Mutants of an antibody Fv directed at a DUF4268 domain-containing protein

Target, DUF4268 domain-containing protein: MSHMPILDSFRHWMQQEQKWLQRSCITTEERKQDDTLCNDDSFEPFIGYIHESKKAIGQVTLWVSRQMEFEVINLATEERLLWTYVEQIEEQEASFKKILEPYFDALQSGDKV

Starting Fv, with heavy and light chains each numbered sequentially: VH: QVQLQESGPGLVKPSETLSLTCTVSGFTSKIYRIHWVRQAPGKGLEWLGVITYSENTYYNTPFTSRLTISVDTSKNQFSLKLSSVTAADTAVYYCARRDLADSIHWGQGTLVTVSS VL: EIVLTQSPDFQSVTPKEKVTITCRASQSVDVDLHWYQQKPDQSPKLLIKHASELLSGIPSRFSGSGSGTDFTLTINSLEAEDAATYYCQQDNEYPETFGQGTKLEIK

Computed backbone of the complex, before any changes:
């Protein structure tokens, strides 16, 4: 059991969303932090995902401090479709869906949100 | 973790071509840009150019006639070639990988001295 | 080409003082302005991205502000290890550019 419950909640939520994402033709790859860097002064635990649709690719990162950052880029044009930084997310699972709605919208449409 | 290593000769004669390789290893995303930046001794940082994941290149204006940036994707190796060098091209040369959301990883840099 | 002009070029500072470094862009870069710290014989280290987003592991005494053309890096209580050269950098358009640098030394 992890002692970082916000990161565990995000991983659990993303696992619950996999059926919907797969039906939407969005692939998910988890980015893992290299644990060998835990002695580094700059170390902060995070969980990250890379999502890819036919039109776009996105990355979302959630840190243990409850900071979240995400970006979506159009695969063909390399244009930034969306960038968002949230200094601190407030609620766990209900918050994830609402915060990331424009992220997944941009992945599906390939257009600016 | 992403790691970058610059390599190449540390000494280049004037009028010859400076040639460097940046080898990238570790976890990487599909979307990236490899930048080259140099720093003459005691001077500021100077952006040279970039190659994108789709192999588009962009060069800083003073270097457009002399600079070539390329990639060998089978080896994850990126190359910089700067032709017709002079003493003014003496610098520490860095490669850097910029990923999504502008996360960035720098190599340690390699000094290239242009001297006869 | 977007020119970034930093001020001051050099500042000798006393520990615990507040330090402010400015960066002015010749045209708008929105929030695509980043701050680097570089110590002698080291690679540049990203401190702040997107004008105000402090990187993980960077001390909270560092902060950034601004958008458009006028940007500020602030060190609210200078520590001895903050002696370094600081650069702003924009990636709003190619060619990307760096400011000329601001060297901070300990008095």
């Amino acid at each position: 059991m992890s002692h970082m419950p916000i990161l565990d909640s995000f991983r659990h939520w993303m696992q619950q969303e996999q059926k919907w994402l797969q039906r939407s033709c969005i692939t998910t790859e988890e980015r893992k932090q290299d644990d060998t860097l835990c002695n580094d002064d700059s170390f902060e635990p995070f969980i990250g995902y890379i999502h890819e649709s036919k039109k776009a690719i996105g990355q979302v990162t959630l840190w243990v401090s409850r900071q979240m950052e995400f970006e979506v880029i159009n695969l063909a044009t390399e244009e930034r479709l969306l960038w968002t930084y949230v200094e601190q997310i407030e609620e766990q699972e209900a918050s994830f869906k609402k915060i990331l709605e424009p992220y997944f919208d941009a992945l599906q449409s390939g257009d600016k949100v | 973790q992403v790691q970058l290593q610059e390599s190449g000769p540390g000494l280049v004669k004037p009028s010859e071509t400076l040639s460097l390789t940046c080898t990238v290893s570790g976890f990487t995303s599909k979307i990236y840009r490899i930048h080259w930046v140099r720093q003459a001794p005691g001077k500021g940082l100077e952006w040279l150019g970039v190659i994108t994941y789709s192999e588009n290149t962009y060069y800083n204006t003073p270097f457009t006639s002399r600079l070539t940036i390329s990639v060998d994707t089978s080896k994850n190796q990126f190359s910089l070639k700067l032709s017709s060098v002079t003493a003014a091209d003496t610098a520490v040369y860095y490669c850097a990988r910029r990923d999504l959301a502008d996360s960035i990883h720098w190599g340690q840099g390699t000094l290239v001295t242009v001297s006869s | 080409e977007i020119v970034l002009t930093q001020s001051p070029d050099f500042q000798s500072v006393t520990p615990k003082e507040k330090v402010t470094i400015t960066c002015r862009a010749s045209q708008s870069v929105d929030v695509d302005l980043h701050w680097y710290q570089q110590k002698p014989d080291q690679s540049p280290k990203l401190l702040i991205k997107h004008a105000s987003e402090l990187l993980s592991g960077i001390p909270s005494r560092f902060s950034g502000s601004g958008s458009g053309t006028d940007f500020t890096l602030t060190i609210n209580s200078l520590e001895a290890e903050d002696a370094a050269t600081y650069y702003c950098q924009q990636d709003n358009e190619y060619p990307e550019t760096f400011g000329q640098g601001t060297k901070l030394e300990i008095k």

All structures and changes in binding were computed, and none was measured.

Mutant 1. When heavy N56->I + light K49->D + light S56->L were introduced into the starting design, predicted binding declined. The mutations made a polar position hydrophobic in both CDR-H2 and CDR-L2 and reversed a charge in the light framework. Neither design could be placed reliably on the target, so contacts could not explain the decline. The starting design was retained.

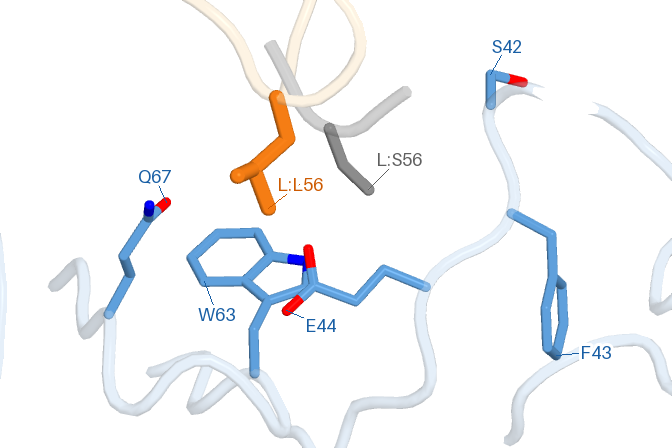
Light S56->L is shown with target S42, F43, E44, W63 and Q67, with the old side chain gray, the new one orange and target residues blue. Dashes in these pictures mark polar contacts in a single prediction; the text follows the consensus of the predictions, so the two can differ.

Mutant 2. The Fv with heavy S54->G + heavy L100->V + light S56->K was expected to bind less tightly than the starting design. It lost a hydroxyl in CDR-H2, had a shorter hydrophobic side chain in CDR-H3 and gained a positive charge in CDR-L2. Its position on the target was again uncertain, and no single mutation could be blamed. None was kept.

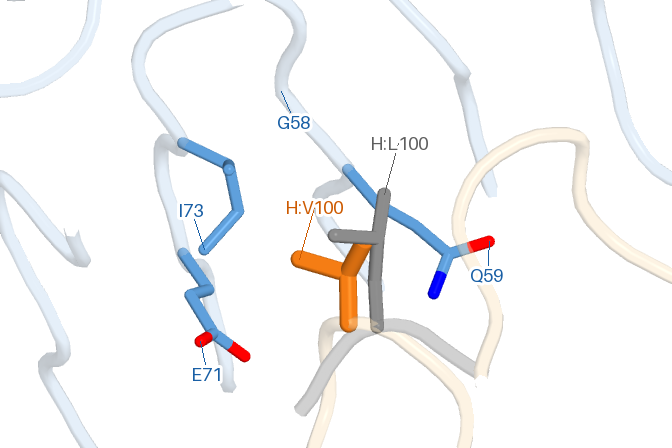
Heavy L100->V is shown with target G58, Q59, E71 and I73.

Mutant 3. For light D32->H, the predicted effect on binding was favorable. The Fv now took up a well-defined position, with the CDR-L1 histidine lying against target W83. An imidazole ring probably suited the neighborhood of this tryptophan better than a carboxylate, which is costly to withdraw from water. This mutant became the best design so far.

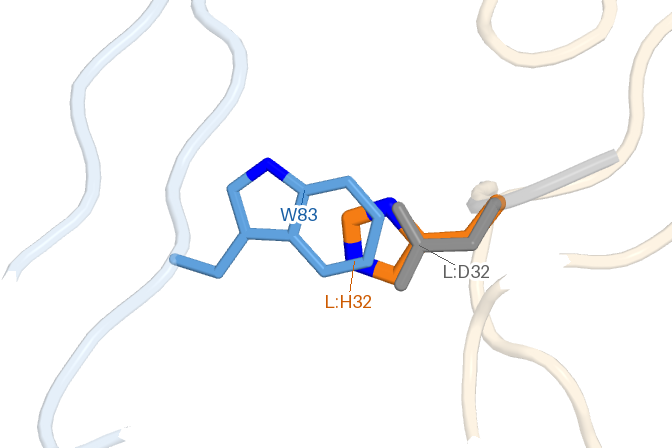
Light D32->H is shown with target W83, with the earlier Fv superimposed on the mutant's pose.

Mutant 4. Modeling suggested that heavy N56->D greatly loosened binding relative to the best design so far. The CDR-H2 asparagine had rested against target E78 and formed a hydrogen bond with it, whereas the mutant had no dependable binding mode. Aspartate has nearly the same shape but lacks the amide donor, and its charge would probably repel the glutamate. The asparagine was kept.

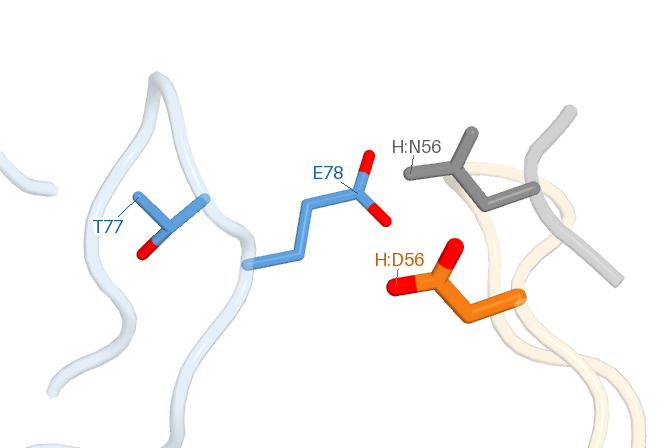
Heavy N56->D is shown with target T77 and E78.

Mutant 5. For heavy S54->T, the computed verdict was far worse binding. This CDR-H2 serine had also formed a hydrogen bond with target E78, and with threonine the complex could not be modeled with confidence. Because threonine retains a hydroxyl, the contact alone did not explain the loss. The added methyl group may have crowded the loop or turned the hydroxyl away. The mutation was discarded.

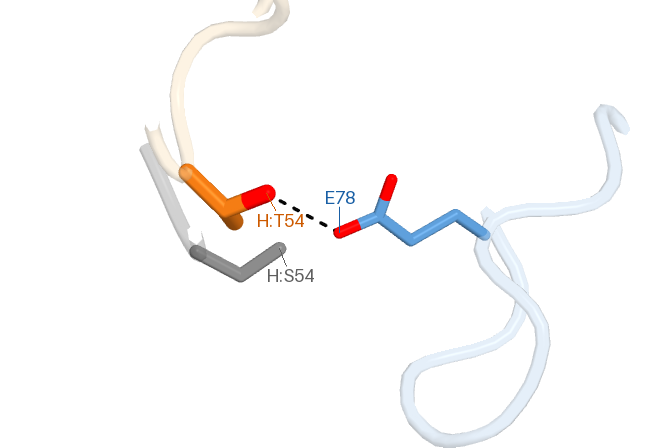
Heavy S54->T is shown with target E78.

Mutant 6. When heavy D102->G was introduced into the best design so far, predicted binding fell sharply. The CDR-H3 aspartate had formed a salt bridge with target R31, and the mutant had no settled position on the target. Glycine removed that pairing, but it may also have made the loop too flexible, so the result did not establish a need for the charge. It was not carried forward.

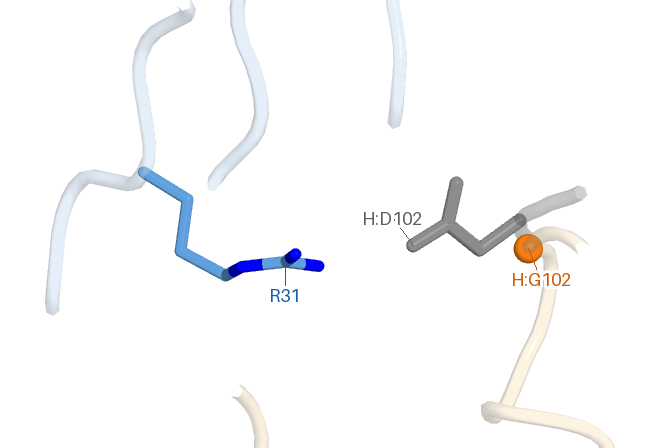
Heavy D102->G is shown with target R31.

Mutant 7. The Fv with heavy D99->T was expected to bind much less tightly than the best design so far. This CDR-H3 aspartate had only grazed target Q59, yet its replacement left the placement of the Fv in doubt. So slight a contact did not account for the result, and the aspartate may instead have supported the shape of the loop. It was retained.

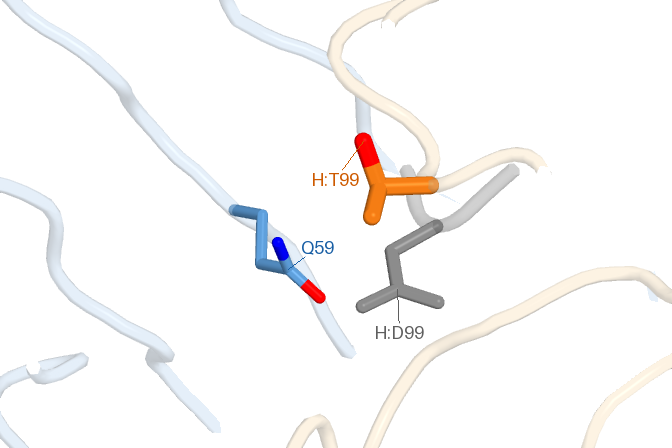
Heavy D99->T is shown with target Q59, with the mutant superimposed on the earlier design's pose.

Mutant 8. For heavy A101->L + heavy D102->F + light D91->Q, the predicted effect on binding was strongly favorable. In CDR-H3, heavy L101 preserved the alanine's packing against target Q59, E69 and F70 and extended it to E71. Its backbone kept a hydrogen bond to target E71 but lost that to T61. Heavy F102 gave up the salt bridge with target R31 and only brushed target E71, so the bridge was dispensable in this setting. In CDR-L3, light D91 had lain against target W83, whereas the glutamine formed a hydrogen bond with target R80.

The Fv also shifted on the target. Heavy R33 lost a salt bridge with target E71, moved clear of the like-charged target R80 and gained a hydrogen bond to the backbone of target E78. Heavy Y53 gained a hydrogen bond to the backbone of target L75, light V31 met target W83, and the backbone of heavy L100 lost its bond to target Q59. Fuller packing and reduced repulsion plausibly contributed, although no mutation could be credited individually. All three were carried forward in the best design so far.

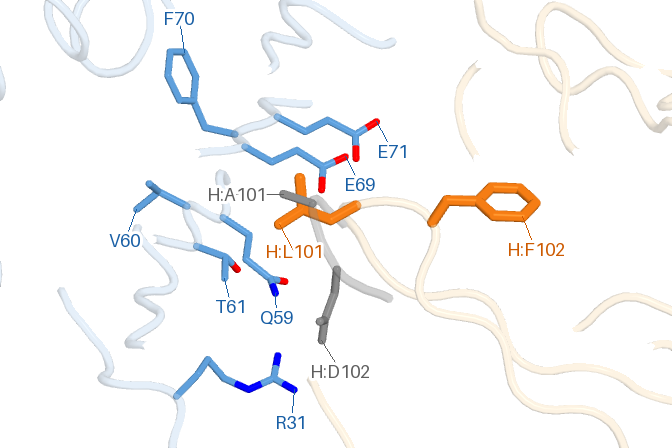
Heavy A101->L + heavy D102->F are shown with target R31, Q59, T61, E69, F70 and E71.

Mutant 9. The modeled complex suggested that heavy Y53->G greatly weakened binding relative to mutant 8. The CDR-H2 tyrosine had packed against target E78 while bonding to the backbone of target L75. Glycine made only marginal contact with target E78, and heavy N56 lost its hydrogen bond to that glutamate. New packing of heavy K30 against target E52 and heavy I31 against target L75 did not compensate. The tyrosine, which appeared to hold the loop against this part of the target, was kept.

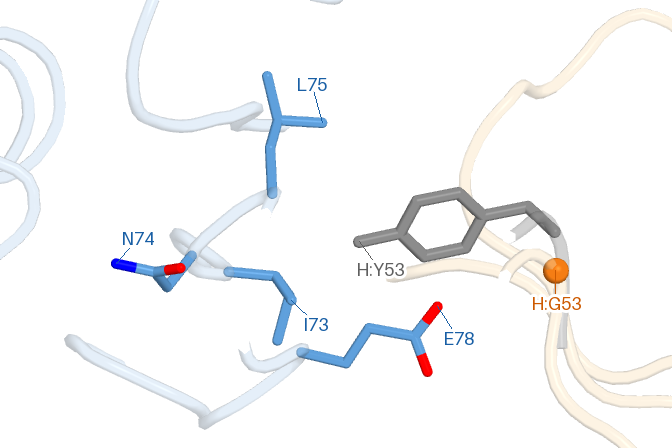
Heavy Y53->G is shown with target I73, N74, L75 and E78.

Mutant 10. For heavy L100->N + light E53->N, the computed verdict was far worse binding. Heavy L100 had packed against target Q59, E71 and I73, while light E53 in CDR-L2 had touched target Y85 and sat near the like-charged target E69. No reliable complex was obtained for the mutant. Losing the leucine's nonpolar surface may have outweighed any relief of repulsion, but the two effects were not separated. Mutant 8 remained the best design so far.

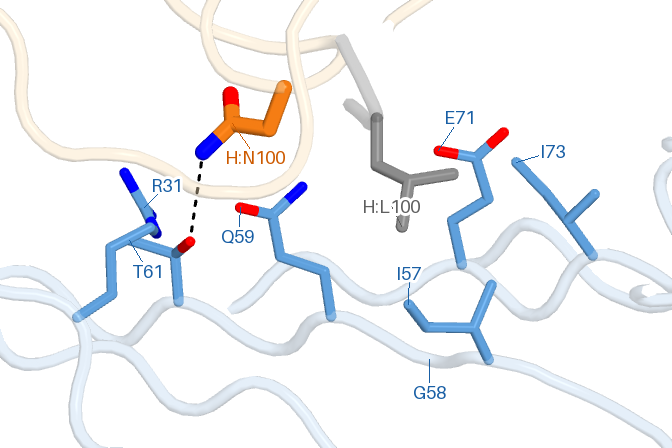
Heavy L100->N is shown with target residues including I57, G58, Q59, E71 and I73.

Mutant 11. When heavy I31->S + light E53->V were introduced into the best design so far, predicted binding improved. In CDR-H1, the serine packed against target I57 as the isoleucine had. Light V53 kept the contact with target Y85, reached target W83 and no longer placed a negative charge beside target E69. Elsewhere, heavy K30 came to rest against target E52, and heavy L100 against target I57. Exchanging a repelled acid for a nonpolar group beside aromatic rings was a plausible cause, although the valine was not tested alone. Both mutations were carried forward.

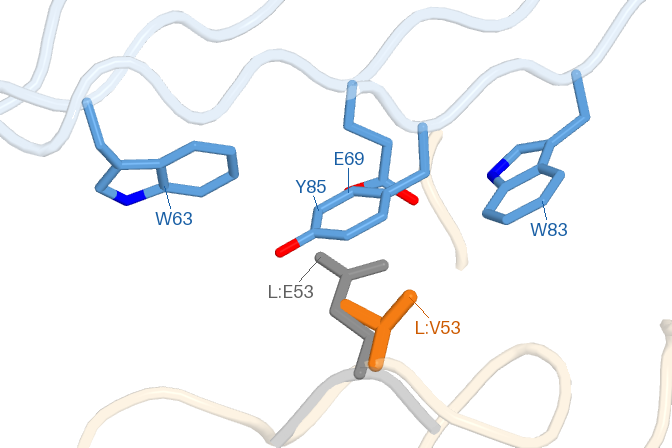
Light E53->V is shown with target W63, E69, W83 and Y85.

Mutant 12. The Fv with heavy L100->Q + light K49->V was expected to bind far less tightly than mutant 11. Heavy L100 had covered target I57, G58, Q59, E71 and I73, and light K49, a framework residue, had formed a salt bridge with target E69. The mutant could not be positioned with confidence. Glutamine was perhaps too polar for a patch that included isoleucines, and valine could not pair with the glutamate. Either change could have been responsible, and neither was kept.

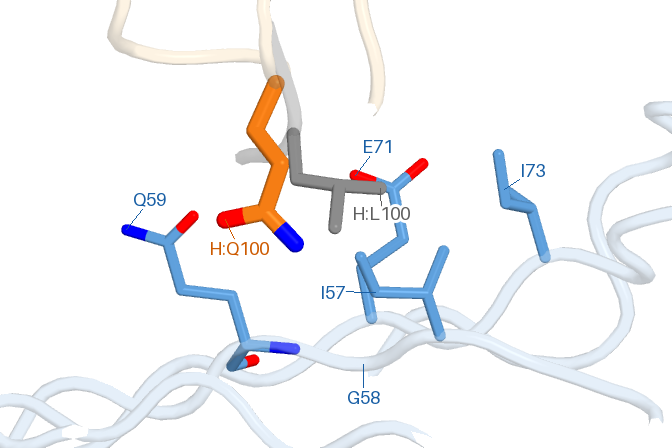
Heavy L100->Q is shown with target I57, G58, Q59, E71 and I73, with the mutant superimposed on the earlier design's pose.

Mutant 13. For heavy L101->I, the predicted effect on binding was strongly unfavorable. The leucine had lain across target Q59, E69, F70 and E71, with its backbone bonded to the last of these, while the isoleucine gave no trustworthy binding mode. The two residues are alike in size and hydrophobicity, which pointed to shape. Branching next to the backbone may have disturbed the packing or the hydrogen bond, which both alanine and leucine had allowed. The leucine was retained.

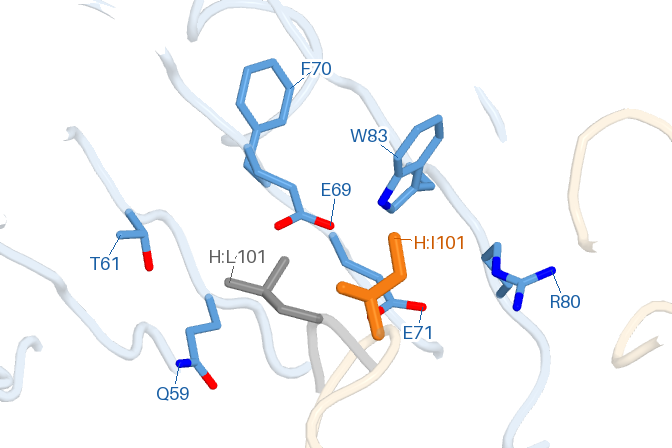
Heavy L101->I is shown with target residues including Q59, T61, E69, F70 and E71, with the mutant superimposed on the earlier design's pose.

Mutant 14. Modeling suggested that heavy S54->P + heavy L100->Y greatly loosened binding relative to mutant 11. Proline removed the hydroxyl that had bonded to target E78 and would restrict the CDR-H2 backbone. Tyrosine may have been too bulky for the leucine's site around target I57, Q59 and I73. The mutant's contacts were too uncertain to distinguish these explanations, and both mutations were discarded.

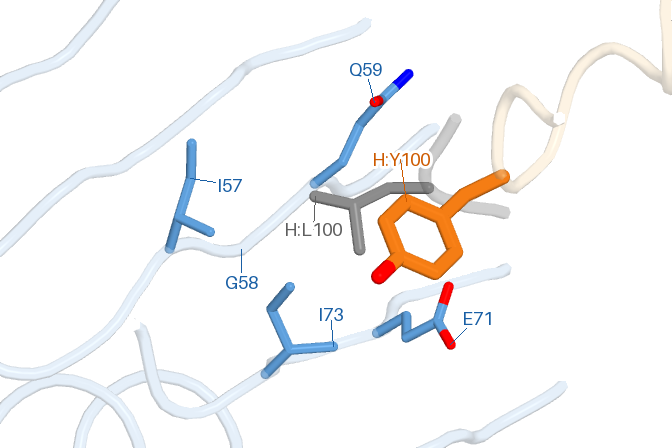
Heavy L100->Y is shown with target I57, G58, Q59, E71 and I73, with the mutant superimposed on the earlier design's pose.

Mutant 15. For heavy Y53->L, the computed verdict was far worse binding. The tyrosine had packed against target L75 and E78 and bonded to the backbone of the former, whereas leucine left the Fv without a well-defined position. Together with the glycine mutant, this implied that nonpolar bulk was insufficient and that the ring, its hydroxyl or both mattered. The tyrosine was kept.

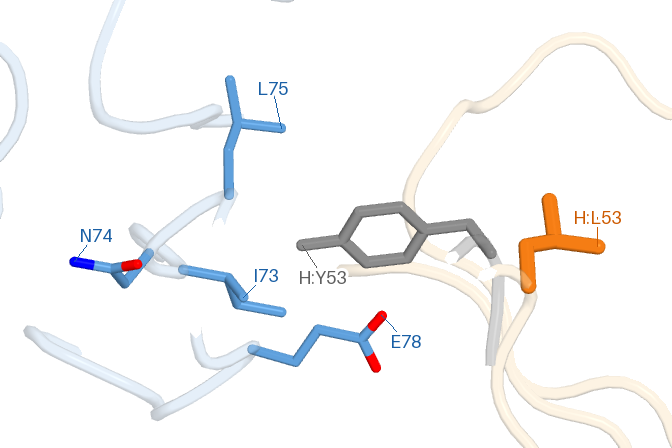
Heavy Y53->L is shown with target I73, N74, L75 and E78.

Mutant 11 was the best design overall, carrying heavy I31->S + heavy A101->L + heavy D102->F + light D32->H + light E53->V + light D91->Q. It was predicted to bind far better than the starting design, and its interface was modeled with confidence.

Final Fv: VH: QVQLQESGPGLVKPSETLSLTCTVSGFTSKSYRIHWVRQAPGKGLEWLGVITYSENTYYNTPFTSRLTISVDTSKNQFSLKLSSVTAADTAVYYCARRDLLFSIHWGQGTLVTVSS VL: EIVLTQSPDFQSVTPKEKVTITCRASQSVDVHLHWYQQKPDQSPKLLIKHASVLLSGIPSRFSGSGSGTDFTLTINSLEAEDAATYYCQQQNEYPETFGQGTKLEIK

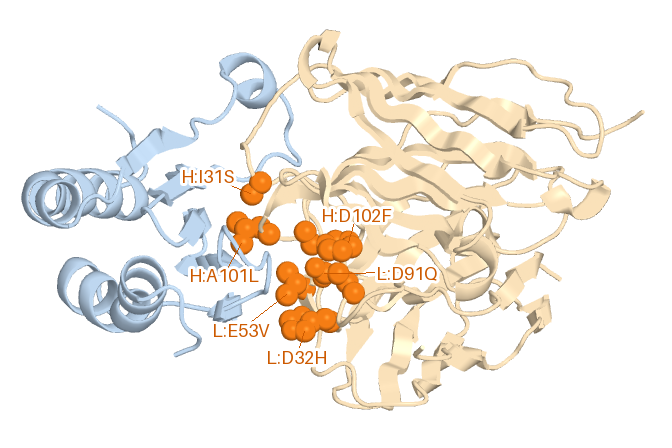
The final complex is shown with the target pale blue, the Fv pale orange and the side chains that differ from the start as orange spheres.

On the target strands bearing I57 to Q59 and E69 to I73, the predictions favored leucines at heavy 100 and 101, although heavy 100 was never mutated alone. Around target E78, they favored hydrogen-bond donors: heavy T52, S54 and N56 bonded to the glutamate, heavy R33 to its backbone, and the aromatic heavy Y53 to the backbone of target L75. The light chain was best served by small nonpolar groups or rings at target W83 and Y85, supplied by light V31, H50 and V53, and by polar partners for target R80, supplied in the final model by light H32 and Q91. Lysines at light 49 and heavy 30 complemented target E69 and E52, respectively.

The predictions disfavored acids at light 32 and heavy 56, and probably at light 53. They also disfavored branching next to the backbone at heavy 54 and 101, glycine or leucine at heavy 53, glycine at heavy 102 and threonine in place of heavy D99. Even substitutions between chemically similar residues carried large predicted penalties in CDR-H2 and CDR-H3.